User: A tyrosine sits among charged helices at this site on bacterial N5-carboxyaminoimidazole ribonucleotide mutase. What suits such a surface?

The target: MTNSTTDVAIIMGSDSDLPIVEAAFSILDSFDVNYTKNVMSAHRTPHEVMELIKTSENNGCKVFIAAAGMAAHLAGAVAAHSTRPVIGIPIESGGMGGIDSLLSTAMMPPGVPVATVAVGKAGAKNSAILAVQILATSNADLAQKLLDYKSNMRDEVLKKDTALNS

The starting nanobody: QVQLVESGGGLVQAGGSLRLSCVVSGSVFIGGRVGWYRQAPGKQRELVAAIRGRRRTEYVDSVKGRFTISKDNAKKTVYLQMNSLKPEDTADYFCNLEDDLFDDIDVWGQGTQVTVSS

This is the structural model for those sequences.
């Protein structure tokens, strides 16, 4: 019944991932992008994941972000059941330094891609930027915000370079 | 460097209104959280209101419905509209910016005094 659109759906495999995934929320908030956030397990709540994907698409979701650790199946599960782009954040949560989640997120069979970012917080930040980039292909205001964002980032690095040499 | 300059403080009678301004200079305005904090004599600094983008706001309970934080991207300015002011709102008000990308950017302004008289 709602006419509101929510452009990004963020799904994390455990609430323990929240401190990492919050970096994505902050960036989406800064770009005024509407998003949902849910805790779902591909292994423990598979039916609820399918319902969430369908509800999200019906509400206008254009991009999914999925975060999971260990043998991370969540991003792949979303990619298998949606035609929207899926960005995967591998979470470090075992003794493997996140290599297990990185490989299980990235090493998808042909035809079912997951756009995999870095492990952890840096990946969470980049997942949000990549989501904004995808949205910006059809949203001129977001495209302009991304240009300004890149200009600001460039200027800050150059200021640090100047400070280093003073 | 990122700099924050507050203005708009002053003396006002209870029930009155003030509008504080925080002008952000530097490269990080879009990608950060701007917050208004206040510190009364002998008390710790407390969050009053914060904003990310133009719509993601938060407020301490004591100011909800009376204060409104807003952002003007063209002027790189964040405002705090303070209505129905009470003597307990008397404090130094400080603007803070925390950047989403550069973790070493957590910058404060010098503050502006608000005094609410009965």
């Amino acid at each position: 019944m709602t006419n509101s659109t929510t452009d990004v759906a963020i799904i994390m495999g455990s609430d323990s991932d929240l401190p990492i995934v919050e970096a994505a929320f902050s960036i989406l908030d800064s770009f005024d992008v509407n998003y949902t956030k849910n805790v779902m397990s591909a292994h423990r709540t598979p039916h609820e994941v399918m319902e969430l994907i369908k509800t999200s698409e019906n509400n206008g979701c254009k991009v999914f972000i999925a975060a999971a650790g260990m043998a991370a199946h969540l991003a792949g599960a979303v990619a298998a059941h949606s035609t929207r782009p899926v960005i995967g954040i591998p979470i470090e949560s075992g003794g493997m330094g996140g290599i297990d989640s990185l490989l299980s997120t990235a090493m998808m069979p042909p035809g079912v891609p997951v756009a995999t970012v870095a492990v952890g917080k840096a990946g969470a930040k980049n997942s949000a930027i990549l989501a904004v980039q995808i949205l910006a292909t059809s949203n001129a205001d977001l495209a302009q915000k991304l240009l300004d964002y890149k200009s600001n980032m460039r200027d800050e690095v150059l200021k640090k370079d100047t400070a280093l040499n003073s | 460097q990122v700099q924050l300059v507050e203005s708009g403080g002053g003396l006002v009678q209870a029930g009155g209104s003030l509008r504080l301004s925080c002008v952000v200079s530097g490269s990080v305005f879009i990608g950060g959280r701007v917050g208004w904090y206040r510190q009364a004599p002998g008390k710790q600094r407390e969050l009053v209101a914060a904003i990310r983008g133009r719509r993601r706001t938060e407020y301490v309970d004591s100011v909800k419905g009376r204060f409104t934080i807003s952002k003007d991207n063209a002027k790189k300015t964040v405002y705090l509209q303070m209505n129905s002011l009470k003597p307990e709102d008397t404090a130094d008000y400080f603007c803070n910016l925390e950047d989403d990308l550069f973790d070493d950017i957590d910058v404060w302004g010098q503050g502006t005094q608000v005094t609410v008289s009965s």

Expert: We can compare each trial with the running best, initially that starting design. Every structure and binding effect here is computed, not measured. Numbering runs sequentially along each chain, without an antibody scheme, and substitutions are always in the binder.

User: What does L101M in CDR3 do? Leu101 rests against target Met153.

Expert: It ranks about the same and is not kept. Met101 lies against target Ile27, Lys125, Ile129 and Tyr149, while binder Arg56 and Phe102 each lose a contact. The gains and losses may cancel.

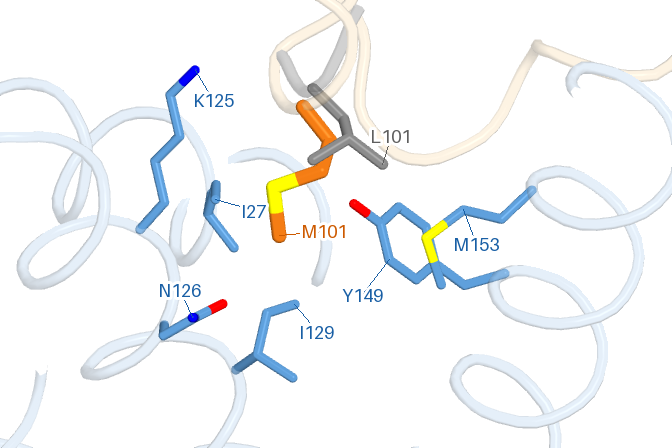
L101M near target Ile27, Lys125, Tyr149 and Met153, with the old side chain gray, the new one orange and target residues blue. Only one of the repeated predictions is pictured each time, with dashes for its possible hydrogen bonds; the text counts only contacts that most of the models share.

User: In CDR2, Arg52 lies along target Ser26 and Asp29. How does R52I fare?

Expert: It comes out behind in the prediction, with no reliable placement of the binder. A short, branched hydrocarbon may be a poor substitute for a long cation beside an aspartate.

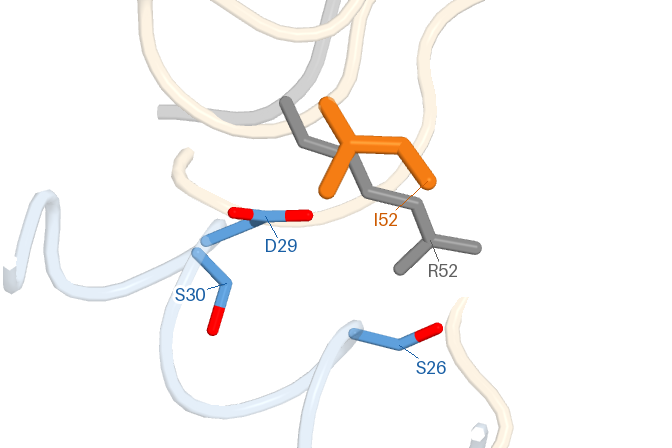
R52I with target Ser26, Asp29 and Ser30.

User: And F102Y? Phe102 in CDR3 covers target Met153, Glu156, Val157 and Lys160.

Expert: That ranks far worse, and the complex is too uncertain to describe. Tyrosine adds only a hydroxyl, so the spot may lack room or a partner for a polar tip.

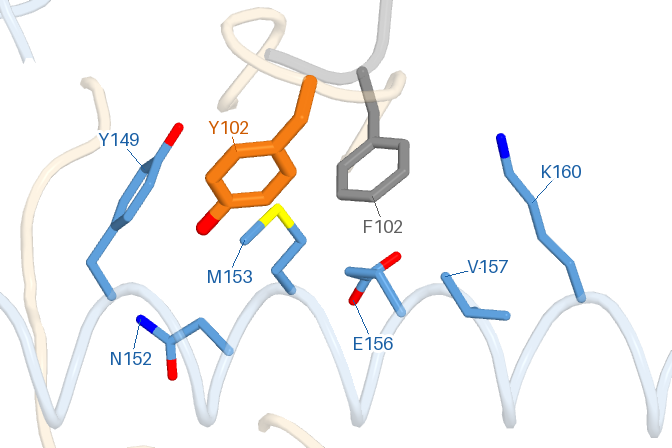
F102Y with target Met153, Glu156, Val157 and Lys160.

User: Gly32 in CDR1 just grazes target Ser30. What about G32T?

Expert: The design ranks worse. Thr32 still only grazes that serine. Binder Val28 and Ile30 gain contacts, but Ser27 loses its hydrogen bonds to target Asn152, suggesting that replacing the flexible glycine shifts the loop.

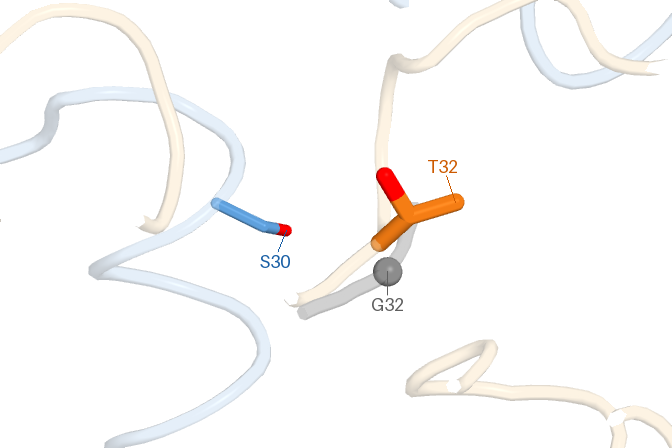
G32T beside target Ser30.

User: Suppose F102K replaces the ring over target Met153, Glu156, Val157 and Lys160.

Expert: It falls far behind in the prediction, without a dependable binding arrangement. Lysine could in principle pair with Glu156, but together with the tyrosine result, this suggests the patch prefers a wholly nonpolar group.

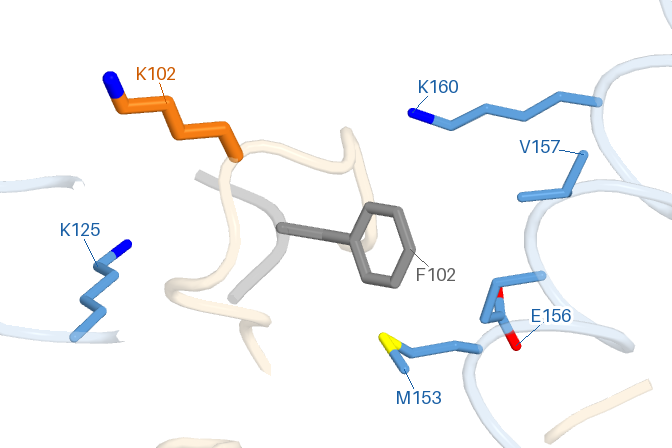
F102K with target Met153, Glu156, Val157 and Lys160.

User: What about G53L/R54H in CDR2? Gly53 skims target Asp29, Ser30 and Asp32, and the backbone of Arg54 hydrogen-bonds to Asp32.

Expert: The pair ranks far worse and yields no trustworthy pose. Leucine might crowd a turn that needs glycine, though neither substitution can be blamed separately.

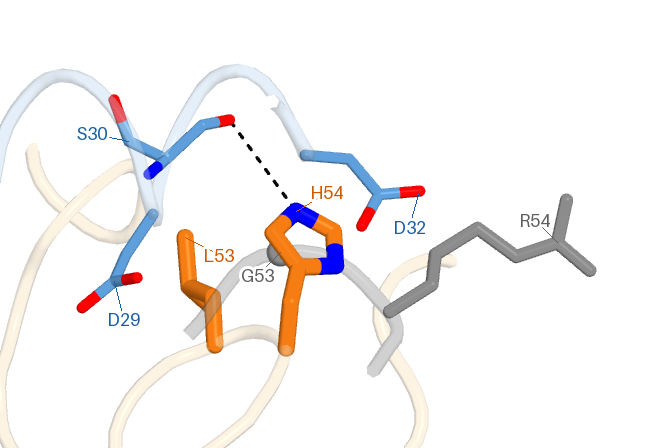
G53L/R54H with target Asp29, Ser30 and Asp32.

User: How does G31T/R56K do? Gly31 in CDR1 brushes target Ser30 and Tyr149. Arg56 in CDR2 forms a salt bridge with target Asp29 and a hydrogen bond to the Val33 backbone.

Expert: It comes out ahead in the prediction and becomes the running best. Thr31 nestles against target Ile27, Phe31 and Tyr149, while Lys56 touches Asp29 without either polar bond. Binder Phe29 and Ile30 gain contacts as Ser27 loses its hydrogen bonds. Filling a hydrophobic hollow could explain the gain, but the two substitutions are not separated.

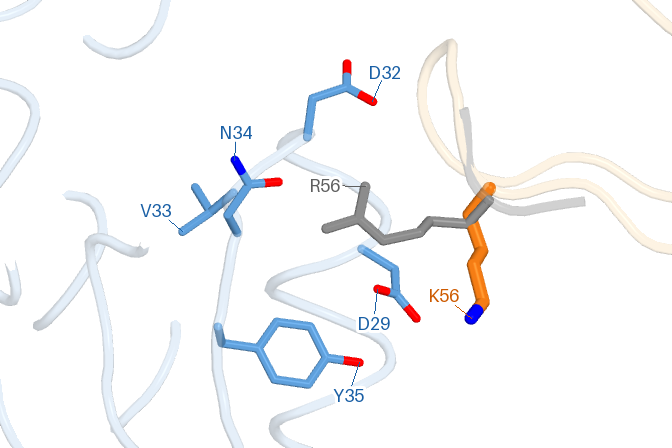
R56K, one of the pair, with target Asp29, Asp32 and Val33.

User: And R52N/D100Y? Arg52 touches target Ser26 and Asp29, and Asp100 in CDR3 also touches Ser26.

Expert: This ranks far worse, leaving the binder's position unresolved. Losing arginine may suffice, given R52I, but a bulky ring at position 100 could also contribute.

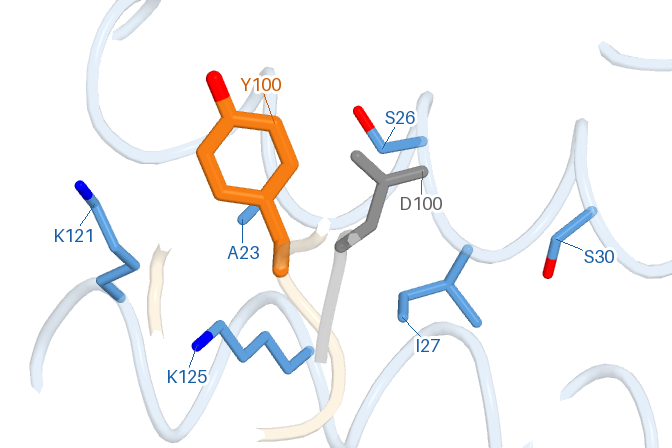
D100Y, one of the pair, with target Ser26, Ile27, Ser30 and Lys125.

User: Ile105 in CDR3 leans on target Glu156. What happens with I105N?

Expert: The ranking hardly moves, and the running best stays. Asn105 makes no lasting target contact, and binder Phe29 and Leu101 lose contacts too. The isoleucine's contribution therefore seems small.

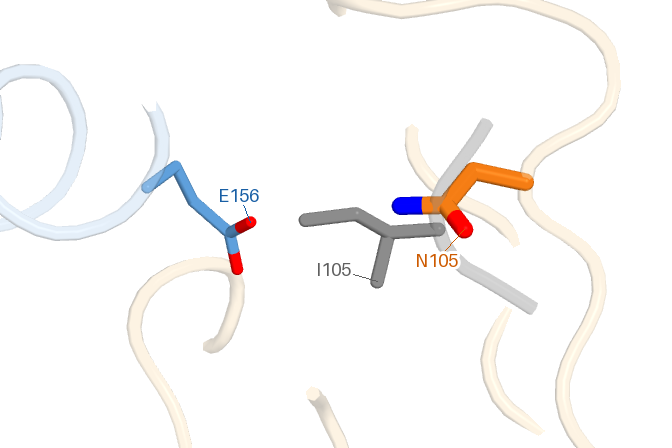
I105N near target Glu156.

User: What of R54S? Arg54 bonds to target Asp32 through its backbone alone.

Expert: It ranks better and is carried forward. Ser54 keeps the backbone bond and adds a side-chain hydrogen bond to Asp32, while binder Phe102 gains contact with target Asn152. A short hydroxyl seems better placed for this loop carboxylate than a long arginine.

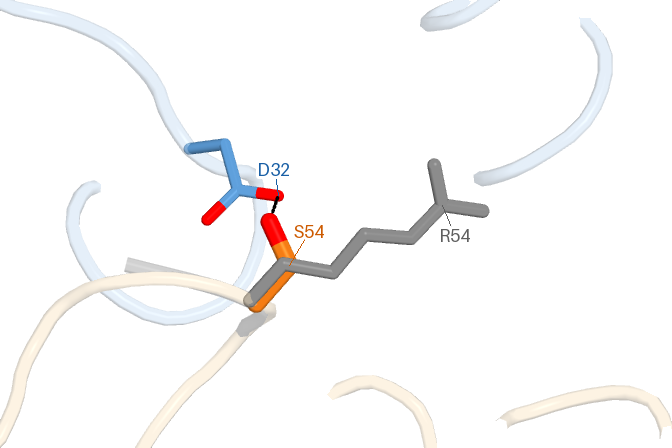
R54S beside target Asp32.

User: Consider V28L/I30M in CDR1. Both old residues hydrogen-bond to target Asn152 through their backbones, and Ile30 sits against target Phe31, Asp148 and Tyr149.

Expert: Together they come out behind in the prediction. Leu28 touches target Glu156 and Met30 extends to Lys145, but both backbone bonds vanish, although binder Ser27 regains some bonding. The longer side chains may displace the loop, and their individual effects are unknown.

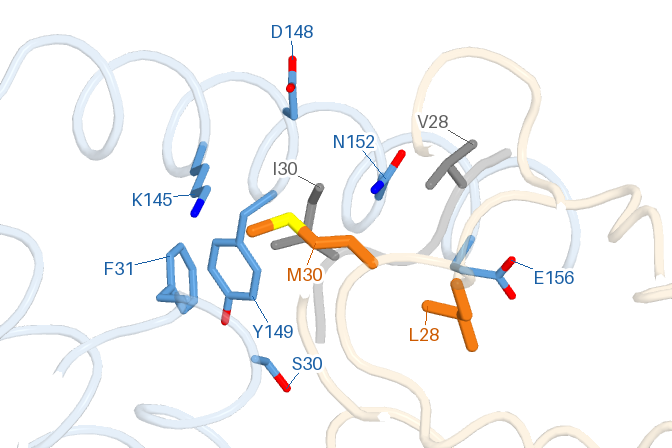
V28L/I30M with target Phe31, Lys145, Asp148, Tyr149, Asn152 and Glu156.

User: Thr31 contacts target Ile27, Phe31 and Tyr149. How about T31W?

Expert: The result ranks worse. Trp31 spreads across target Phe31, Lys145, Asp148, Tyr149 and Asn152, with hydrogen bonds to Ser30 and Asn152. However, it leaves Ile27, and binder Ile30 loses target Phe31 and Asp148. The ring apparently gains its surface at a neighbour's expense.

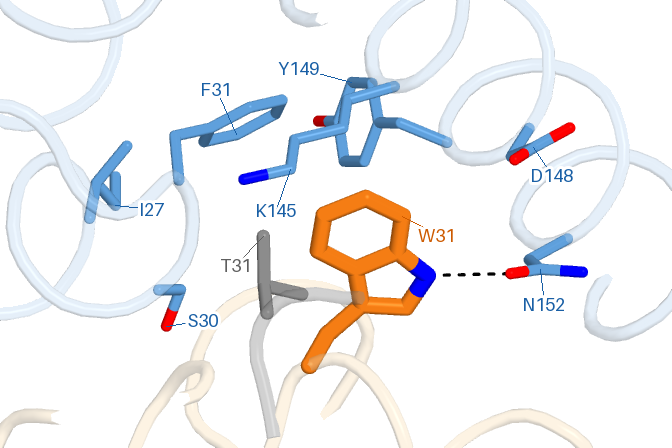
T31W with target Ile27, Phe31, Asp148, Tyr149 and Asn152.

User: And I30S, where the isoleucine meets target Phe31, Asp148 and Tyr149 and its backbone bonds to Asn152?

Expert: The prediction puts it behind. The new serine makes only glancing contact with target Ser30 and Asn152, and binder Leu101 loses target Ile27 and Lys125. Serine is probably too small and polar to cover the aromatic patch.

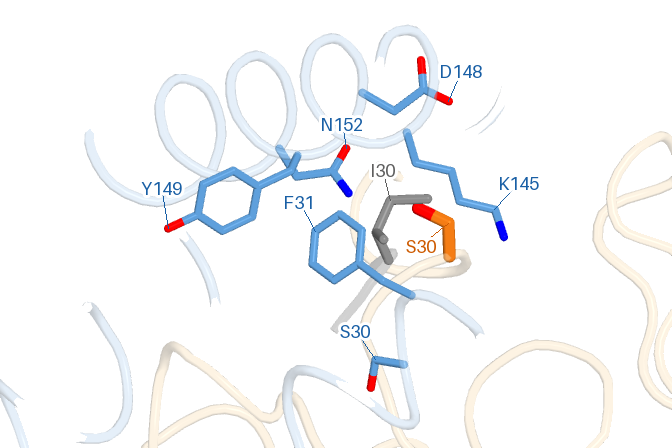
I30S with target Ser30, Phe31, Tyr149 and Asn152.

User: What does R52H do to the arginine's place beside target Ser26 and Asp29?

Expert: It ranks far worse, and no credible pose emerges. Histidine is shorter and mostly neutral, so it may lack the reach or charge needed here, as do isoleucine and asparagine.

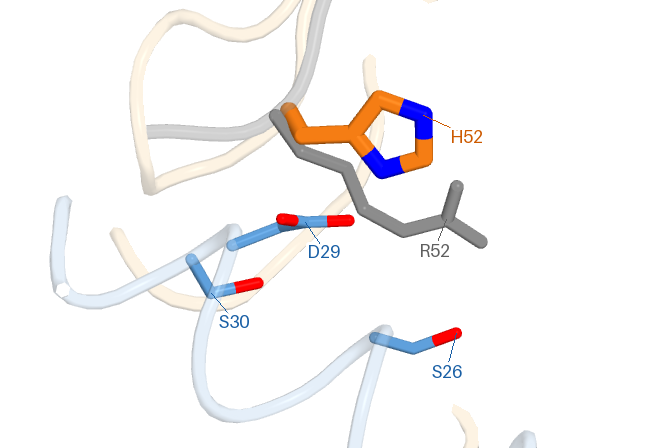
R52H laid onto the earlier design's pose, with target Ser26, Asp29 and Ser30.

User: Leu101 now touches target Ile27, Lys125 and Tyr149. How does L101M fare in this background?

Expert: It comes out ahead in the prediction and joins the running best. Met101 keeps the same partners. Binder Phe102 gains target Tyr149, while Asp100 loses Ser26 and Ser30. These contacts don't clearly explain the gain, but the earlier tie suggests that methionine's value depends on the surrounding substitutions.

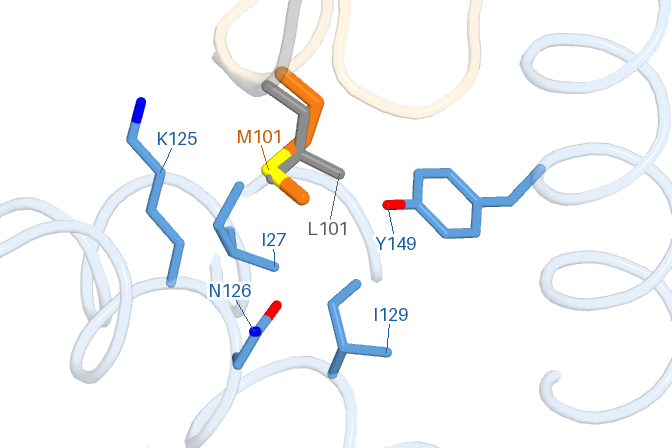
L101M with target Ile27, Lys125 and Tyr149.

User: Arg55 in CDR2 makes a salt bridge with target Asp32 and hydrogen-bonds to its backbone and to Asn34. What about R55V?

Expert: That drops far behind in the prediction. Val55 scarcely reaches Asp32, and binder Phe29 and Ile30 lose contacts with target Asn152. A new salt bridge from binder Asp103 to target Lys160 does not compensate. Arginine's polar network likely anchors this edge.

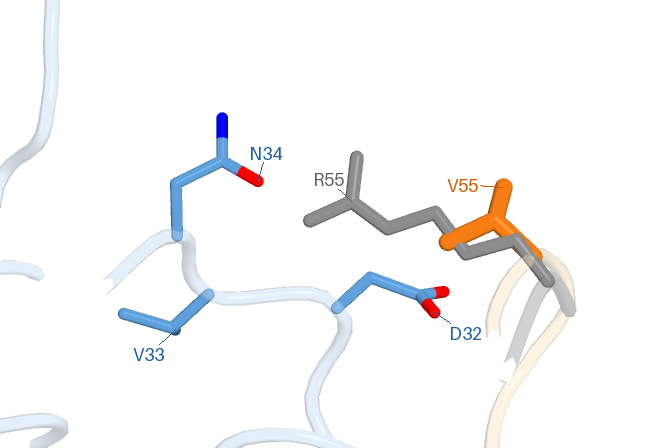
R55V with target Asp32, Val33 and Asn34.

User: And T31Y, with the threonine now against target Ile27 and Tyr149?

Expert: It ranks far worse. Tyr31 touches target Tyr149 and Ser30, bonding to the latter through its backbone, but leaves Ile27. Binder Ile30 again loses target Phe31 and Asp148, and Val28 loses its bond to Asn152. As with tryptophan, the ring seems too large.

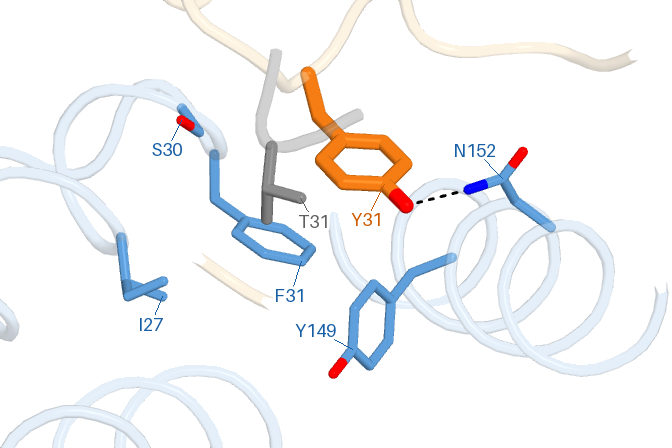
T31Y with target Ile27, Ser30, Phe31 and Tyr149.

User: Arg52 now rests only on target Ser26. How does R52I do here?

Expert: It comes out far behind in the prediction. Ile52 touches target Asp29 and Ser30 instead. Binder Lys56 gains a salt bridge to Asp29, and Asp103 replaces Asp104 as the partner of target Lys160. The contacts don't account for so large a drop, though arginine's length or charge may again matter.

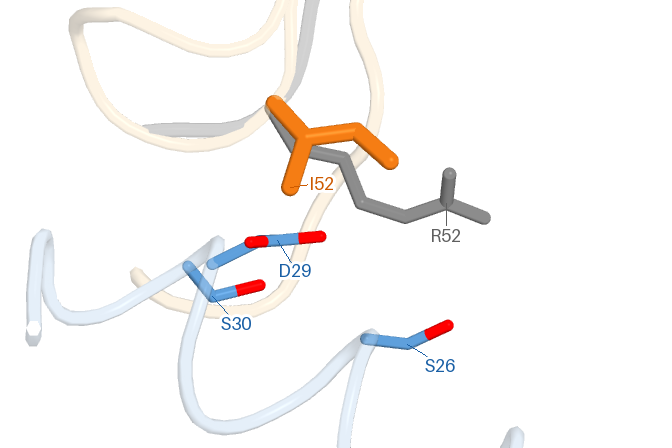
R52I with target Ser26, Asp29 and Ser30.

User: Which design is best overall?

Expert: The one carrying G31T/R54S/R56K/L101M, which ranks far better than the start and has a confidently predicted interface.

Its sequence: QVQLVESGGGLVQAGGSLRLSCVVSGSVFITGRVGWYRQAPGKQRELVAAIRGSRKTEYVDSVKGRFTISKDNAKKTVYLQMNSLKPEDTADYFCNLEDDMFDDIDVWGQGTQVTVSS

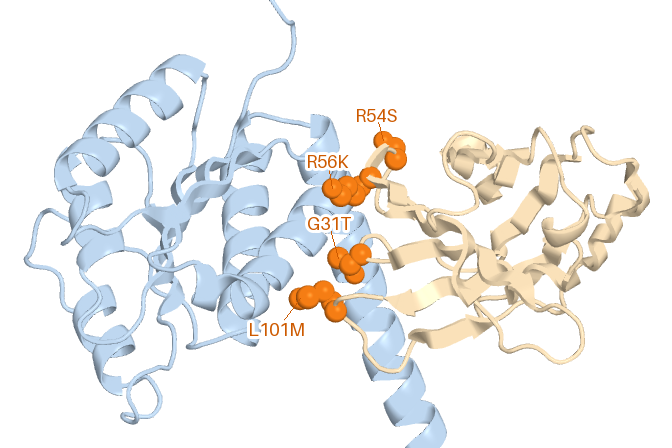
The final complex, with the target pale blue, the binder pale orange and side chains that differ from the start as orange spheres.

User: So what does this target want from a binder?

Expert: The predictions favor closely fitted nonpolar contacts on the helices and polar bonds at the neighbouring loop.

Around target Ile27, Phe31 and Tyr149, they favor isoleucine at binder position 30, a small residue such as threonine at 31 and, in this background, methionine at 101. Threonine's own benefit remains unseparated from R56K. Phe102 supplies a nonpolar ring over target Met153 and Glu156, while the backbones of binder Val28 and Ile30 bond to target Asn152.

At the loop, they favor binder Ser54 and Arg55 for hydrogen bonds and a salt bridge to target Asp32, with Arg55 also reaching Asn34. Binder Arg52, beside target Ser26, is worth keeping despite its sparse contacts, whereas position 105 tolerates asparagine.

They disfavor large rings at binder position 31, serine at 30, threonine in place of Gly32, polar or charged tips at 102, and every tested replacement of Arg52 or Arg55. Extra contact alone does not predict better binding, especially when it costs neighbouring residues their own.